# Editing a helical minibinder against a Nocardia DUF3558 protein

An exposed phenylalanine, flanked by charged side chains, marks the binding site on this DUF3558 domain-containing protein from Nocardia wallacei. The binder is a 64-residue helical miniprotein.

Target sequence: MLAVAMAAVGCETSTVTEPPPGPPTSTALPVPPGPGPWTPAEVREYPCAVLSAEEIVRFGLDPHDVDATPGRQCGWEALTRPGDLDGHHFLYFRPDSQVRYPDEIRPPDPPDLPETEIEIGGRRALLKPVPRADDRNGACVVRVWVPSGGSFEFQVRAGSAFIGVDWDVCARTIEVATAVSAHLR

Starting binder: MSAFEEHKAFIKEQAKRADSRNYRNLIFEIDERFYEIYQQFSPEEVEEAKALMREAFKAIRKLR

Predicted complex (target, then binder):
Amino acid sequence: MLAVAMAAVGCETSTVTEPPPGPPTSTALPVPPGPGPWTPAEVREYPCAVLSAEEIVRFGLDPHDVDATPGRQCGWEALTRPGDLDGHHFLYFRPDSQVRYPDEIRPPDPPDLPETEIEIGGRRALLKPVPRADDRNGACVVRVWVPSGGSFEFQVRAGSAFIGVDWDVCARTIEVATAVSAHLR
Amino acid sequence: MSAFEEHKAFIKEQAKRADSRNYRNLIFEIDERFYEIYQQFSPEEVEEAKALMREAFKAIRKLR
């Protein structure tokens, strides 16, 4: 192998001065002042900072394809590898400094699915399965209330690779939202 | 034309429009449309559509 030796030197002259096109990276995204944890208001303009680089890798999120909308949300895709549909899904984080925990959790009007009260990182949360077309596991949303009095919403939307596949989209939603919750106060 | 053939044509049309600014939206739109119509497909057509979408998304992402 090494004998190739080549020492690829053959390409040295043309490539030496020009780096490859710069990928978008999480290191180029603006970050909130100060370290976490943040209130929802503090992270609102920097929503993609809510997950660390290590968490991006752990959750299989694409660090080069982060869809930041300052003041509103961060979006990610999860893929097993580029161009692969296996495991493809979309994730969204939406900080919200003004939404308060409801006084009562009312049953939904049919055909809507009921919200479920759960805990995420010891915090009150409402979990809502969201059917897509006839797929009851098509999406899931959780809203988590943080001690500062604000909240955040985390959503997972299954990619079409999951059509006909028994996948617990709400378990995935809870998994990633738990990590997000640890970075907020 | 069947829903499957219509989706195959849709994939081709969106892939022609792909560029470094719209590729995320095109991937999302193709995936979303498939979710809306896949129940009109036979099981074999569903698997074939998934395979076509894999190839299209791979090509579209090269434009990132």
């Amino acid at each position: 192998m090494l004998a190739v030796a080549m020492a690829a030197v053959g390409c040295e002259t043309s490539t030496v001065t020009e780096p490859p096109p710069g990928p978008p990276t999480s290191t180029a995204l603006p970050v909130p002042p100060g370290p976490g944890p943040w209130t929802p208001a503090e992270v609102r303009e920097y929503p993609c900072a809510v997950l660390s680089a290590e968490e991006i890798v752990r959750f299989g999120l694409d660090p080069h394809d982060v869809d930041a909308t300052p003041g509103r949300q961060c979006g990610w895709e999860a893929l097993t590898r580029p161009g692969d549909l296996d495991g493809h899904h979309f994730l969204y984080f939406r900080p919200d400094s003004q939404v308060r925990y409801p006084d009562e959790i009312r049953p939904p009007d049919p055909p809507d699915l009921p919200e479920t009260e759960i805990e995420i990182g010891g915090r009150r949360a409402l979990l809502k399965p969201v059917p897509r077309a006839d797929d009851r596991n098509g999406a899931c949303v959780v809203r988590v209330w943080v001690p500062s009095g604000g909240s955040f919403e985390f959503q997972v939307r299954a990619g079409s690779a999951f059509i006909g596949v028994d996948w617990d989209v709400c378990a995935r939603t809870i998994e990633v939202a738990t990590a997000v919750s640890a970075h907020l106060r | 034309m069947s829903a499957f053939e219509e989706h195959k044509a849709f994939i081709k049309e969106q892939a022609k429009r792909a560029d470094s600014r719209n590729y995320r939206n095109l991937i999302f739109e193709i995936d979303e449309r498939f979710y809306e119509i896949y129940q009109q497909f036979s099981p074999e057509e569903v698997e074939e559509a998934k395979a076509l979408m894999r190839e299209a998304f791979k090509a579209i992402r090269k434009l990132r």

Every structure and every effect on binding described here comes from computation, not experiment.

That phenylalanine is the target's F90. Binder helix 2 lies across it and continues along target residues 157–163, while helix 3 passes the target's L85 and H88. Edited positions always belong to the binder. Each variant is built on the current lead, initially the starting design.

## D31L and M53N

D31, on helix 2, rests against the target's F90 and G159 and hydrogen-bonds to S160. M53, on helix 3, grazes L85 and S160. By the model's reckoning, this variant is a far weaker binder than the current lead. No reliable pose emerges. Leucine cannot make aspartate's hydrogen bonds, which may explain the loss.

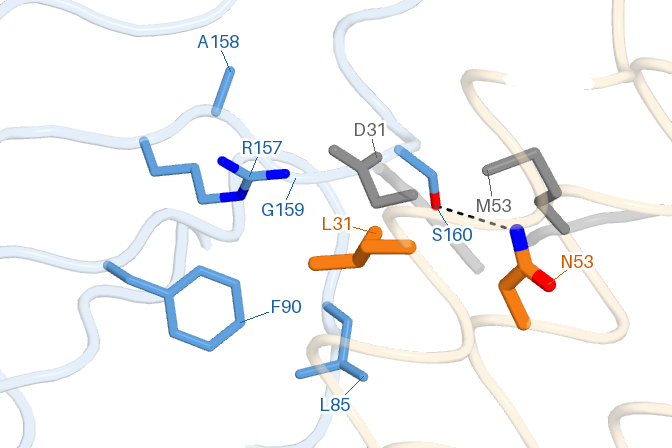
D31L and M53N near target L85, F90 and S160, with old side chains gray, new ones orange and target residues blue. Here and below, any dashes link polar atoms that lie close in one sampled model; a bond that most other predictions lack is treated as absent in the text.

## Y23A, F28Y, Q39L and R54H

Y23 hydrogen-bonds to the target's D65, F28 lies against F90 and R157, Q39 hydrogen-bonds to D134, and R54 touches L85. Carrying these edits, the binder is predicted to bind about as well as the current lead, which stays. A23 loses contact, Y28 keeps both partners, L39 still touches D134, and H54 meets D86. The hydrogen bonds from positions 23 and 39 seem dispensable here.

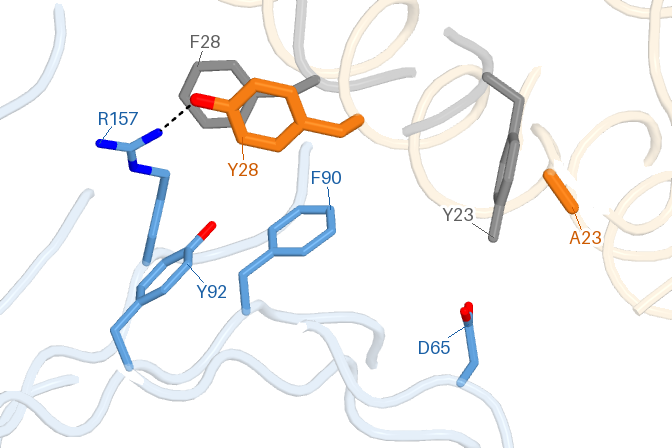
F28Y and Y23A beside target D65, F90 and R157.

## Y23F, F28M, F34Y and M53K

Y23 and F28 meet the target's D65, F90 and R157, F34 covers S160 and I163, and M53 sits at the interface's edge. Predicted binding deteriorates sharply. Without a credible pose, contacts cannot show which edit is responsible.

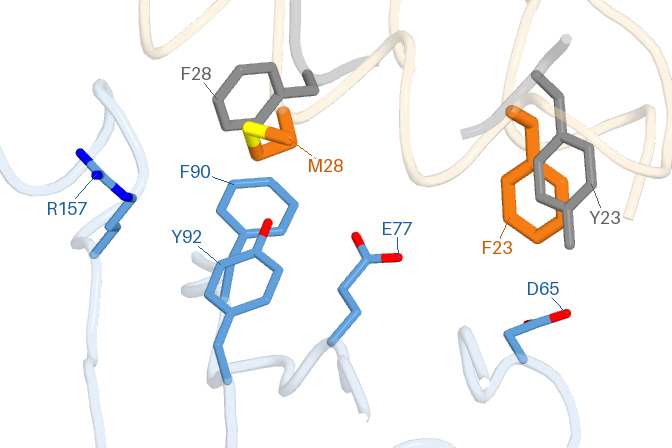
F28M and Y23F near target D65, F90 and R157.

## D31T and E32D

D31 bonds to the target's S160, and E32 forms salt bridges with R132 and R157. This variant is modelled to bind much more weakly and has no dependable pose. Threonine removes a charge and aspartate shortens a reach, so neighbouring polar anchors may be disturbed together.

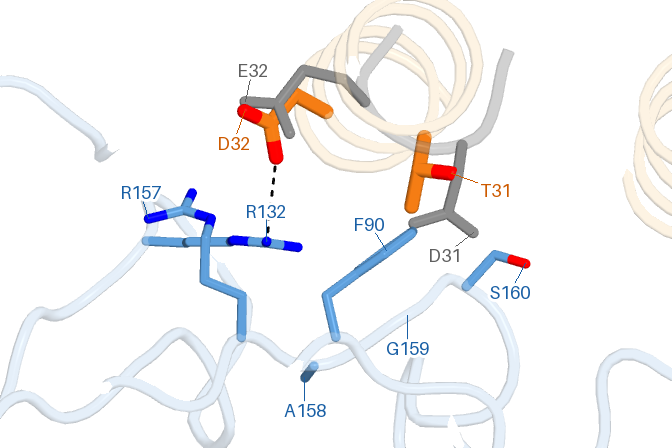
D31T and E32D near target S160, R132 and R157.

## I27T and Q39E

I27 brushes the target's E77 and H88, while Q39 bonds to D134. The target is expected to associate less readily with this variant. T27 only skims E77, and E39 places a negative charge beside D134, making repulsion a plausible cause.

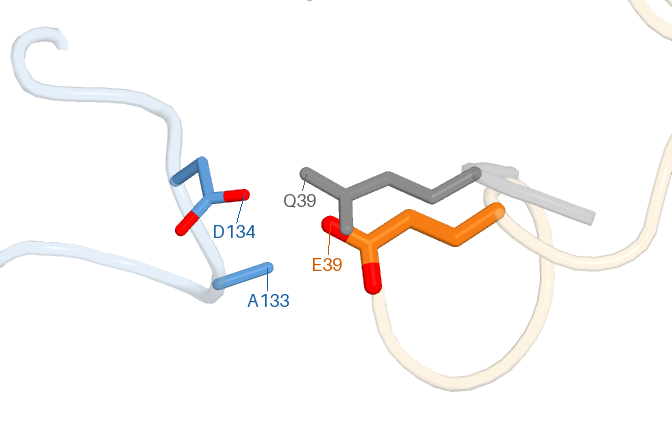
Q39E beside target A133 and D134.

## Y35W and L52V

Y35 sits in a pocket formed by the target's R132, D135, G138, residues 158–160 and I163, and hydrogen-bonds to D135. L52 has no lasting target contact. The model says these edits likely enhance binding, and the variant becomes the current lead. W35 keeps most of the pocket and bonds to the A158 backbone instead. Its broad ring and NH donor probably suit this backbone-lined hollow, although V52 could contribute indirectly.

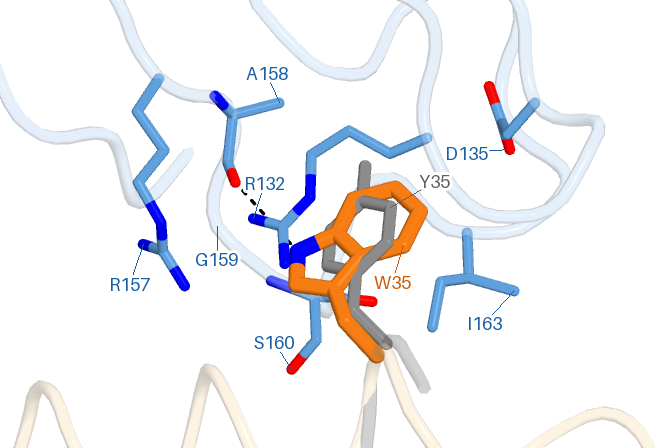
Y35W among target R132, D135, A158 and I163.

## I27L and F28V

I27 lightly touches the target's E77, H88 and F90, and F28 spans F90 and R157. The model rates this variant a weaker binder than the current lead. L27 only brushes E77, and V28 keeps F90 but loses R157. Valine may be too short to replace a ring that can lie against both an aromatic and an arginine.

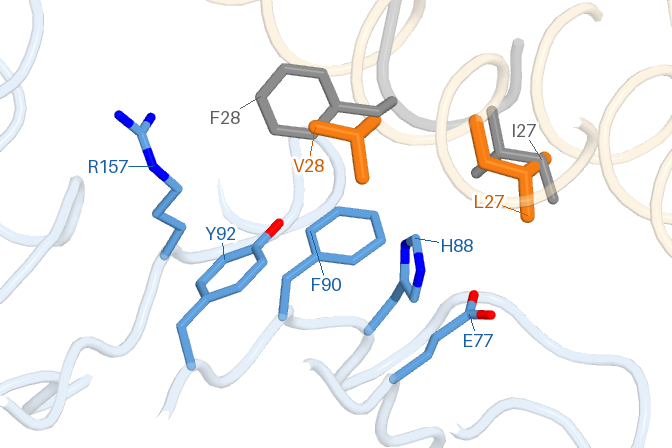
F28V and I27L near target E77, F90 and R157.

## F28M and F34L

F28 contacts the target's F90 and R157, and F34 covers S160 and I163. With both edits, the binder is predicted to bind far worse. M28 loses R157, L34 loses I163, and W35 gives up its contacts with A158 and G159. Removing both rings together may loosen the seating of helix 2.

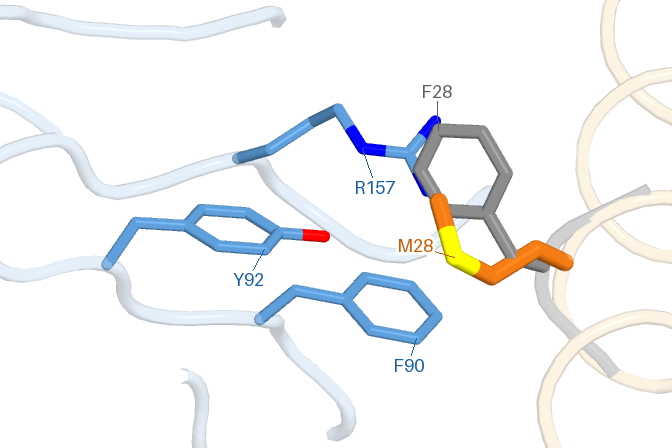
F28M beside target F90, Y92 and R157.

## Y23F, F28Y, E32M and K50Q

Y23 bonds to the target's D65, F28 meets F90 and R157, and E32 pairs with R132 and R157. K50, on helix 3, bonds to the backbone of A161 and I163. Computed binding falls steeply. F23 still touches D65 and Y28 adds a bond to R157, but M32 forms no salt bridges and Q50 bonds to the S160 backbone instead. Since F28Y was tolerated earlier, the lost charges are likelier causes.

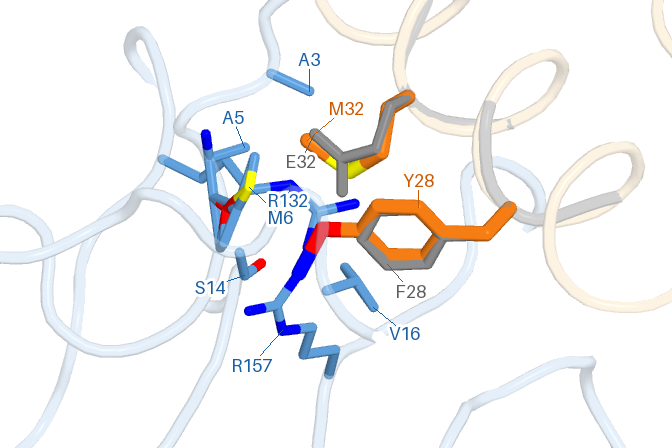
F28Y and E32M, with the old binder laid onto the new pose and target residues including R132 and R157.

## Y38H and R64E

Y38 touches the target's A133 and I163 and bonds to the A133 backbone. The terminal R64 pairs with D62 and D65. This variant is predicted to bind more weakly, and its pose shifts. H38 retains only I163, and E64 loses contact, plausibly because an acid cannot pair with that acidic loop.

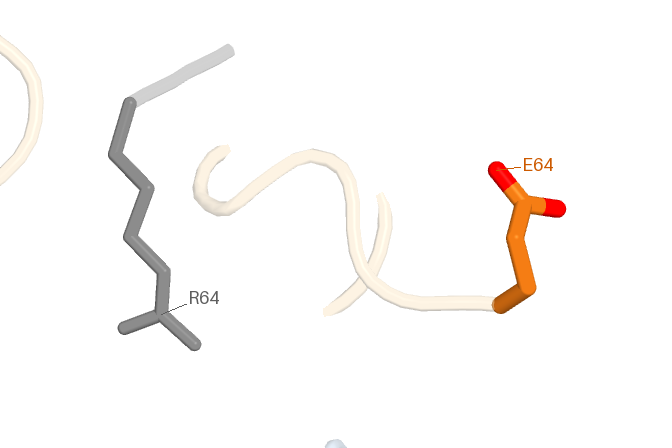
R64E, with the old binder laid onto the new pose and no target residue close enough to draw.

## W35Y and Y38H

W35 fills the pocket beside the target's A158, and Y38 spans A133 and I163. The modelled association is less favorable than the current lead's. Y35 trades the A158 backbone bond for one to D135, and H38 again misses A133. Either smaller ring could account for the decline.

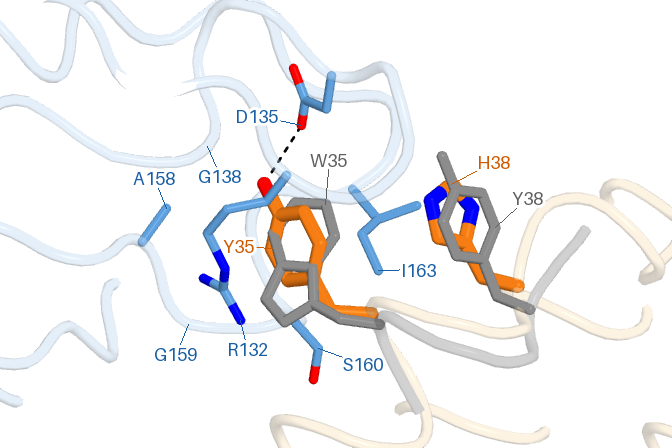
W35Y and Y38H near target D135, A158 and I163.

## E32D and Q39I

E32 pairs with the target's R132 and R157 and also lies against R157. Q39 bonds to A133 and D134. According to the model, these edits likely diminish binding. D32 keeps the salt bridges but not the packing, and I39 merely grazes D134. Because leucine was tolerated at 39, glutamate's extra length may matter, though isoleucine's branching could too.

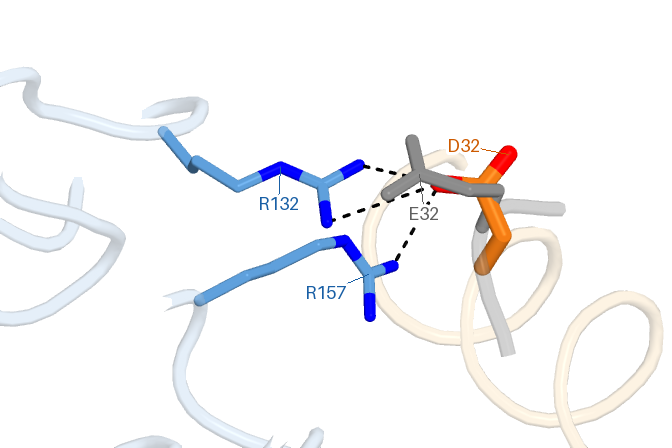
E32D beside target R132 and R157.

## I27R, Y38F, R54K and R64V

I27 skims the target's E77, H88 and F90, and Y38 bonds to A133. R54 brushes D84 and L85, and R64 pairs with D62 and D65. The model judges this variant a weaker binder. R27 gains salt bridges to D65 and E77, and K54 to D84 and D86. However, F38 loses its hydrogen bond, V64 loses contact, and the binder's R61 no longer pairs with E77. New charge pairs may simply displace existing ones.

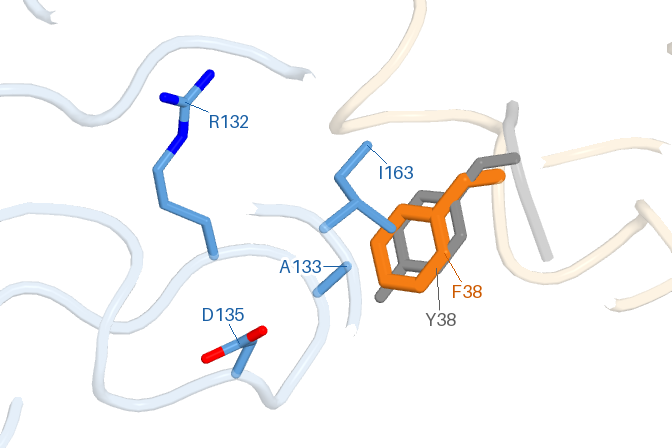
Y38F near target A133 and I163.

## R24M and W35S

R24 lies against the target's D65 and D67 and bonds to the V66 backbone, while W35 occupies its pocket. With these edits, the binder is expected to bind far worse, and no convincing pose appears. Serine would leave the pocket largely empty, and methionine cannot reproduce arginine's polar contact.

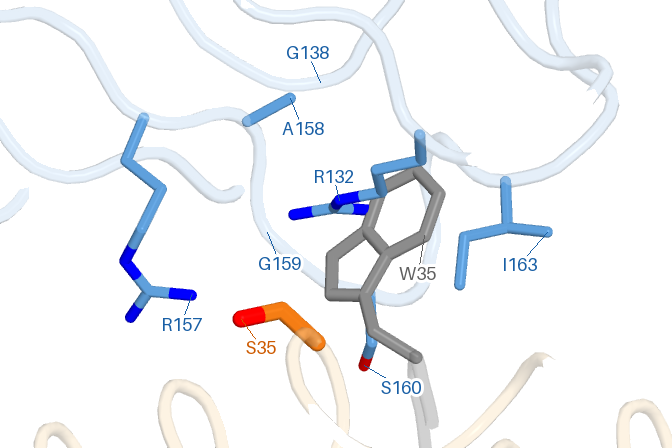
W35S among target R132, A158 and I163.

## Y38E and K50A

Y38 and K50 both reach the target's I163, with Y38 also meeting A133 and K50 meeting A161. Predicted binding deteriorates greatly, leaving no trustworthy pose. Alanine cannot donate lysine's hydrogen bonds, and glutamate swaps a ring for a charge near target aspartates. Both could hurt.

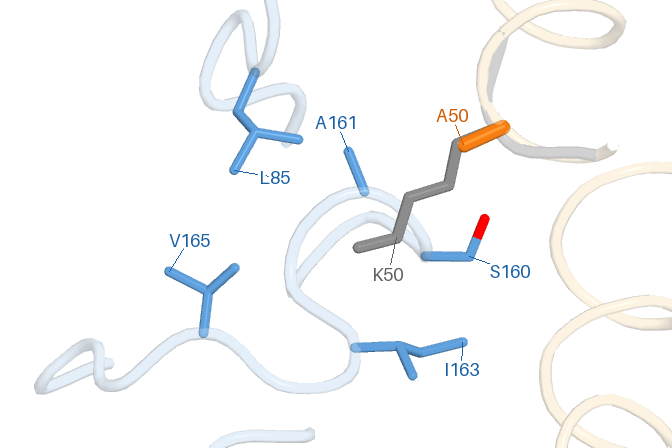
K50A near target A161 and I163, with the variant laid onto the earlier design's pose.

## F34L and R54A

F34 covers the target's S160 and I163, and R54 only brushes D84 and L85. This variant is computed to bind more strongly and becomes the current lead. L34 keeps both partners, and A54 settles against L85, perhaps because a small nonpolar group suits leucine. Position 34 apparently needs no ring, which points to F28M, or its pairing with F34L, in the earlier decline.

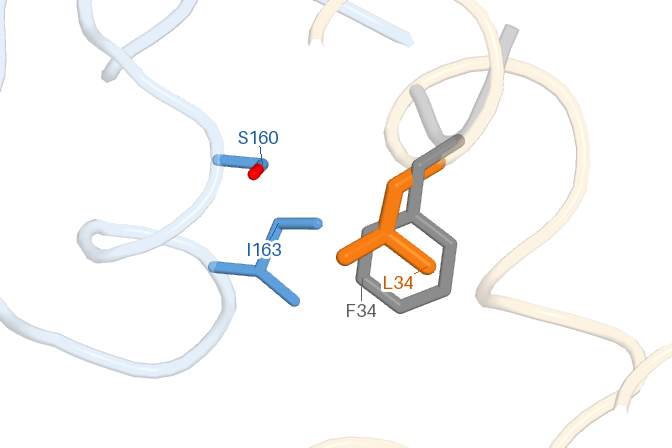
F34L beside target S160 and I163.

## E13L, R21F, M53N and F57H

E13, on helix 1, and R21, in a loop, have no stable target contact. M53 grazes the target's L85 and S160, and F57 touches L85 and H88. The target is predicted to associate more readily with this variant, which becomes the current lead. N53 hydrogen-bonds to S160, H57 keeps L85, and W35 adds a bond to the G159 backbone and contact with F162. L13 and F21 remain off the interface, so contacts cannot explain any contribution from them. M53N's presence here suggests that D31L drove the first variant's loss.

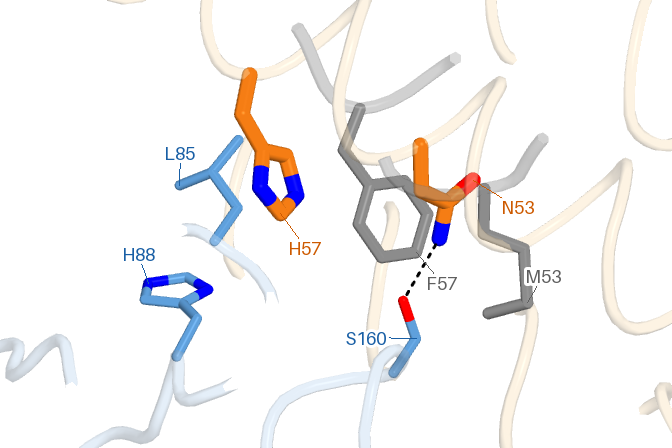
F57H and M53N near target L85, H88 and S160.

## The final design

This last variant is the best overall, carrying E13L, R21F, F34L, Y35W, L52V, M53N, R54A and F57H. It is predicted to bind far better than the starting design, with a confidently modelled interface.

Final binder: MSAFEEHKAFIKLQAKRADSFNYRNLIFEIDERLWEIYQQFSPEEVEEAKAVNAEAHKAIRKLR

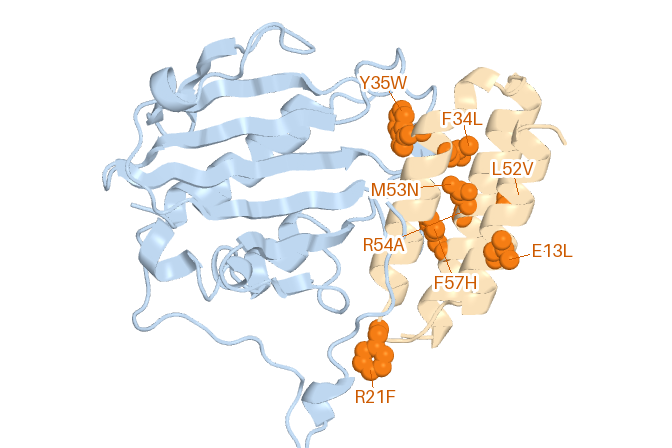
The final complex, with the target pale blue, the binder pale orange and changed side chains as orange spheres.

## What this target wants

No edit was tested alone, so these preferences are inferences. On binder helix 2, the predictions favor an aromatic at 28 against the target's F90 and R157, aspartate at 31 for S160, and glutamate at 32 for R132 and R157. They favor tryptophan in the pocket at 35, with leucine at 34 and tyrosine at 38 covering the target's I163.

On helix 3, they favor lysine at 50 for the target backbone, asparagine at 53 for S160, and alanine at 54 against L85. Arginines at 24, 61 and 64 suit the target's acidic patch around D65 and E77. Position 23 appears more forgiving.

The predictions disfavor shrinking 35 or 38, losing the ring at 28, removing the charges at 31, 32 or 50, and placing acids at 39 or 64, where they face the target's own aspartates.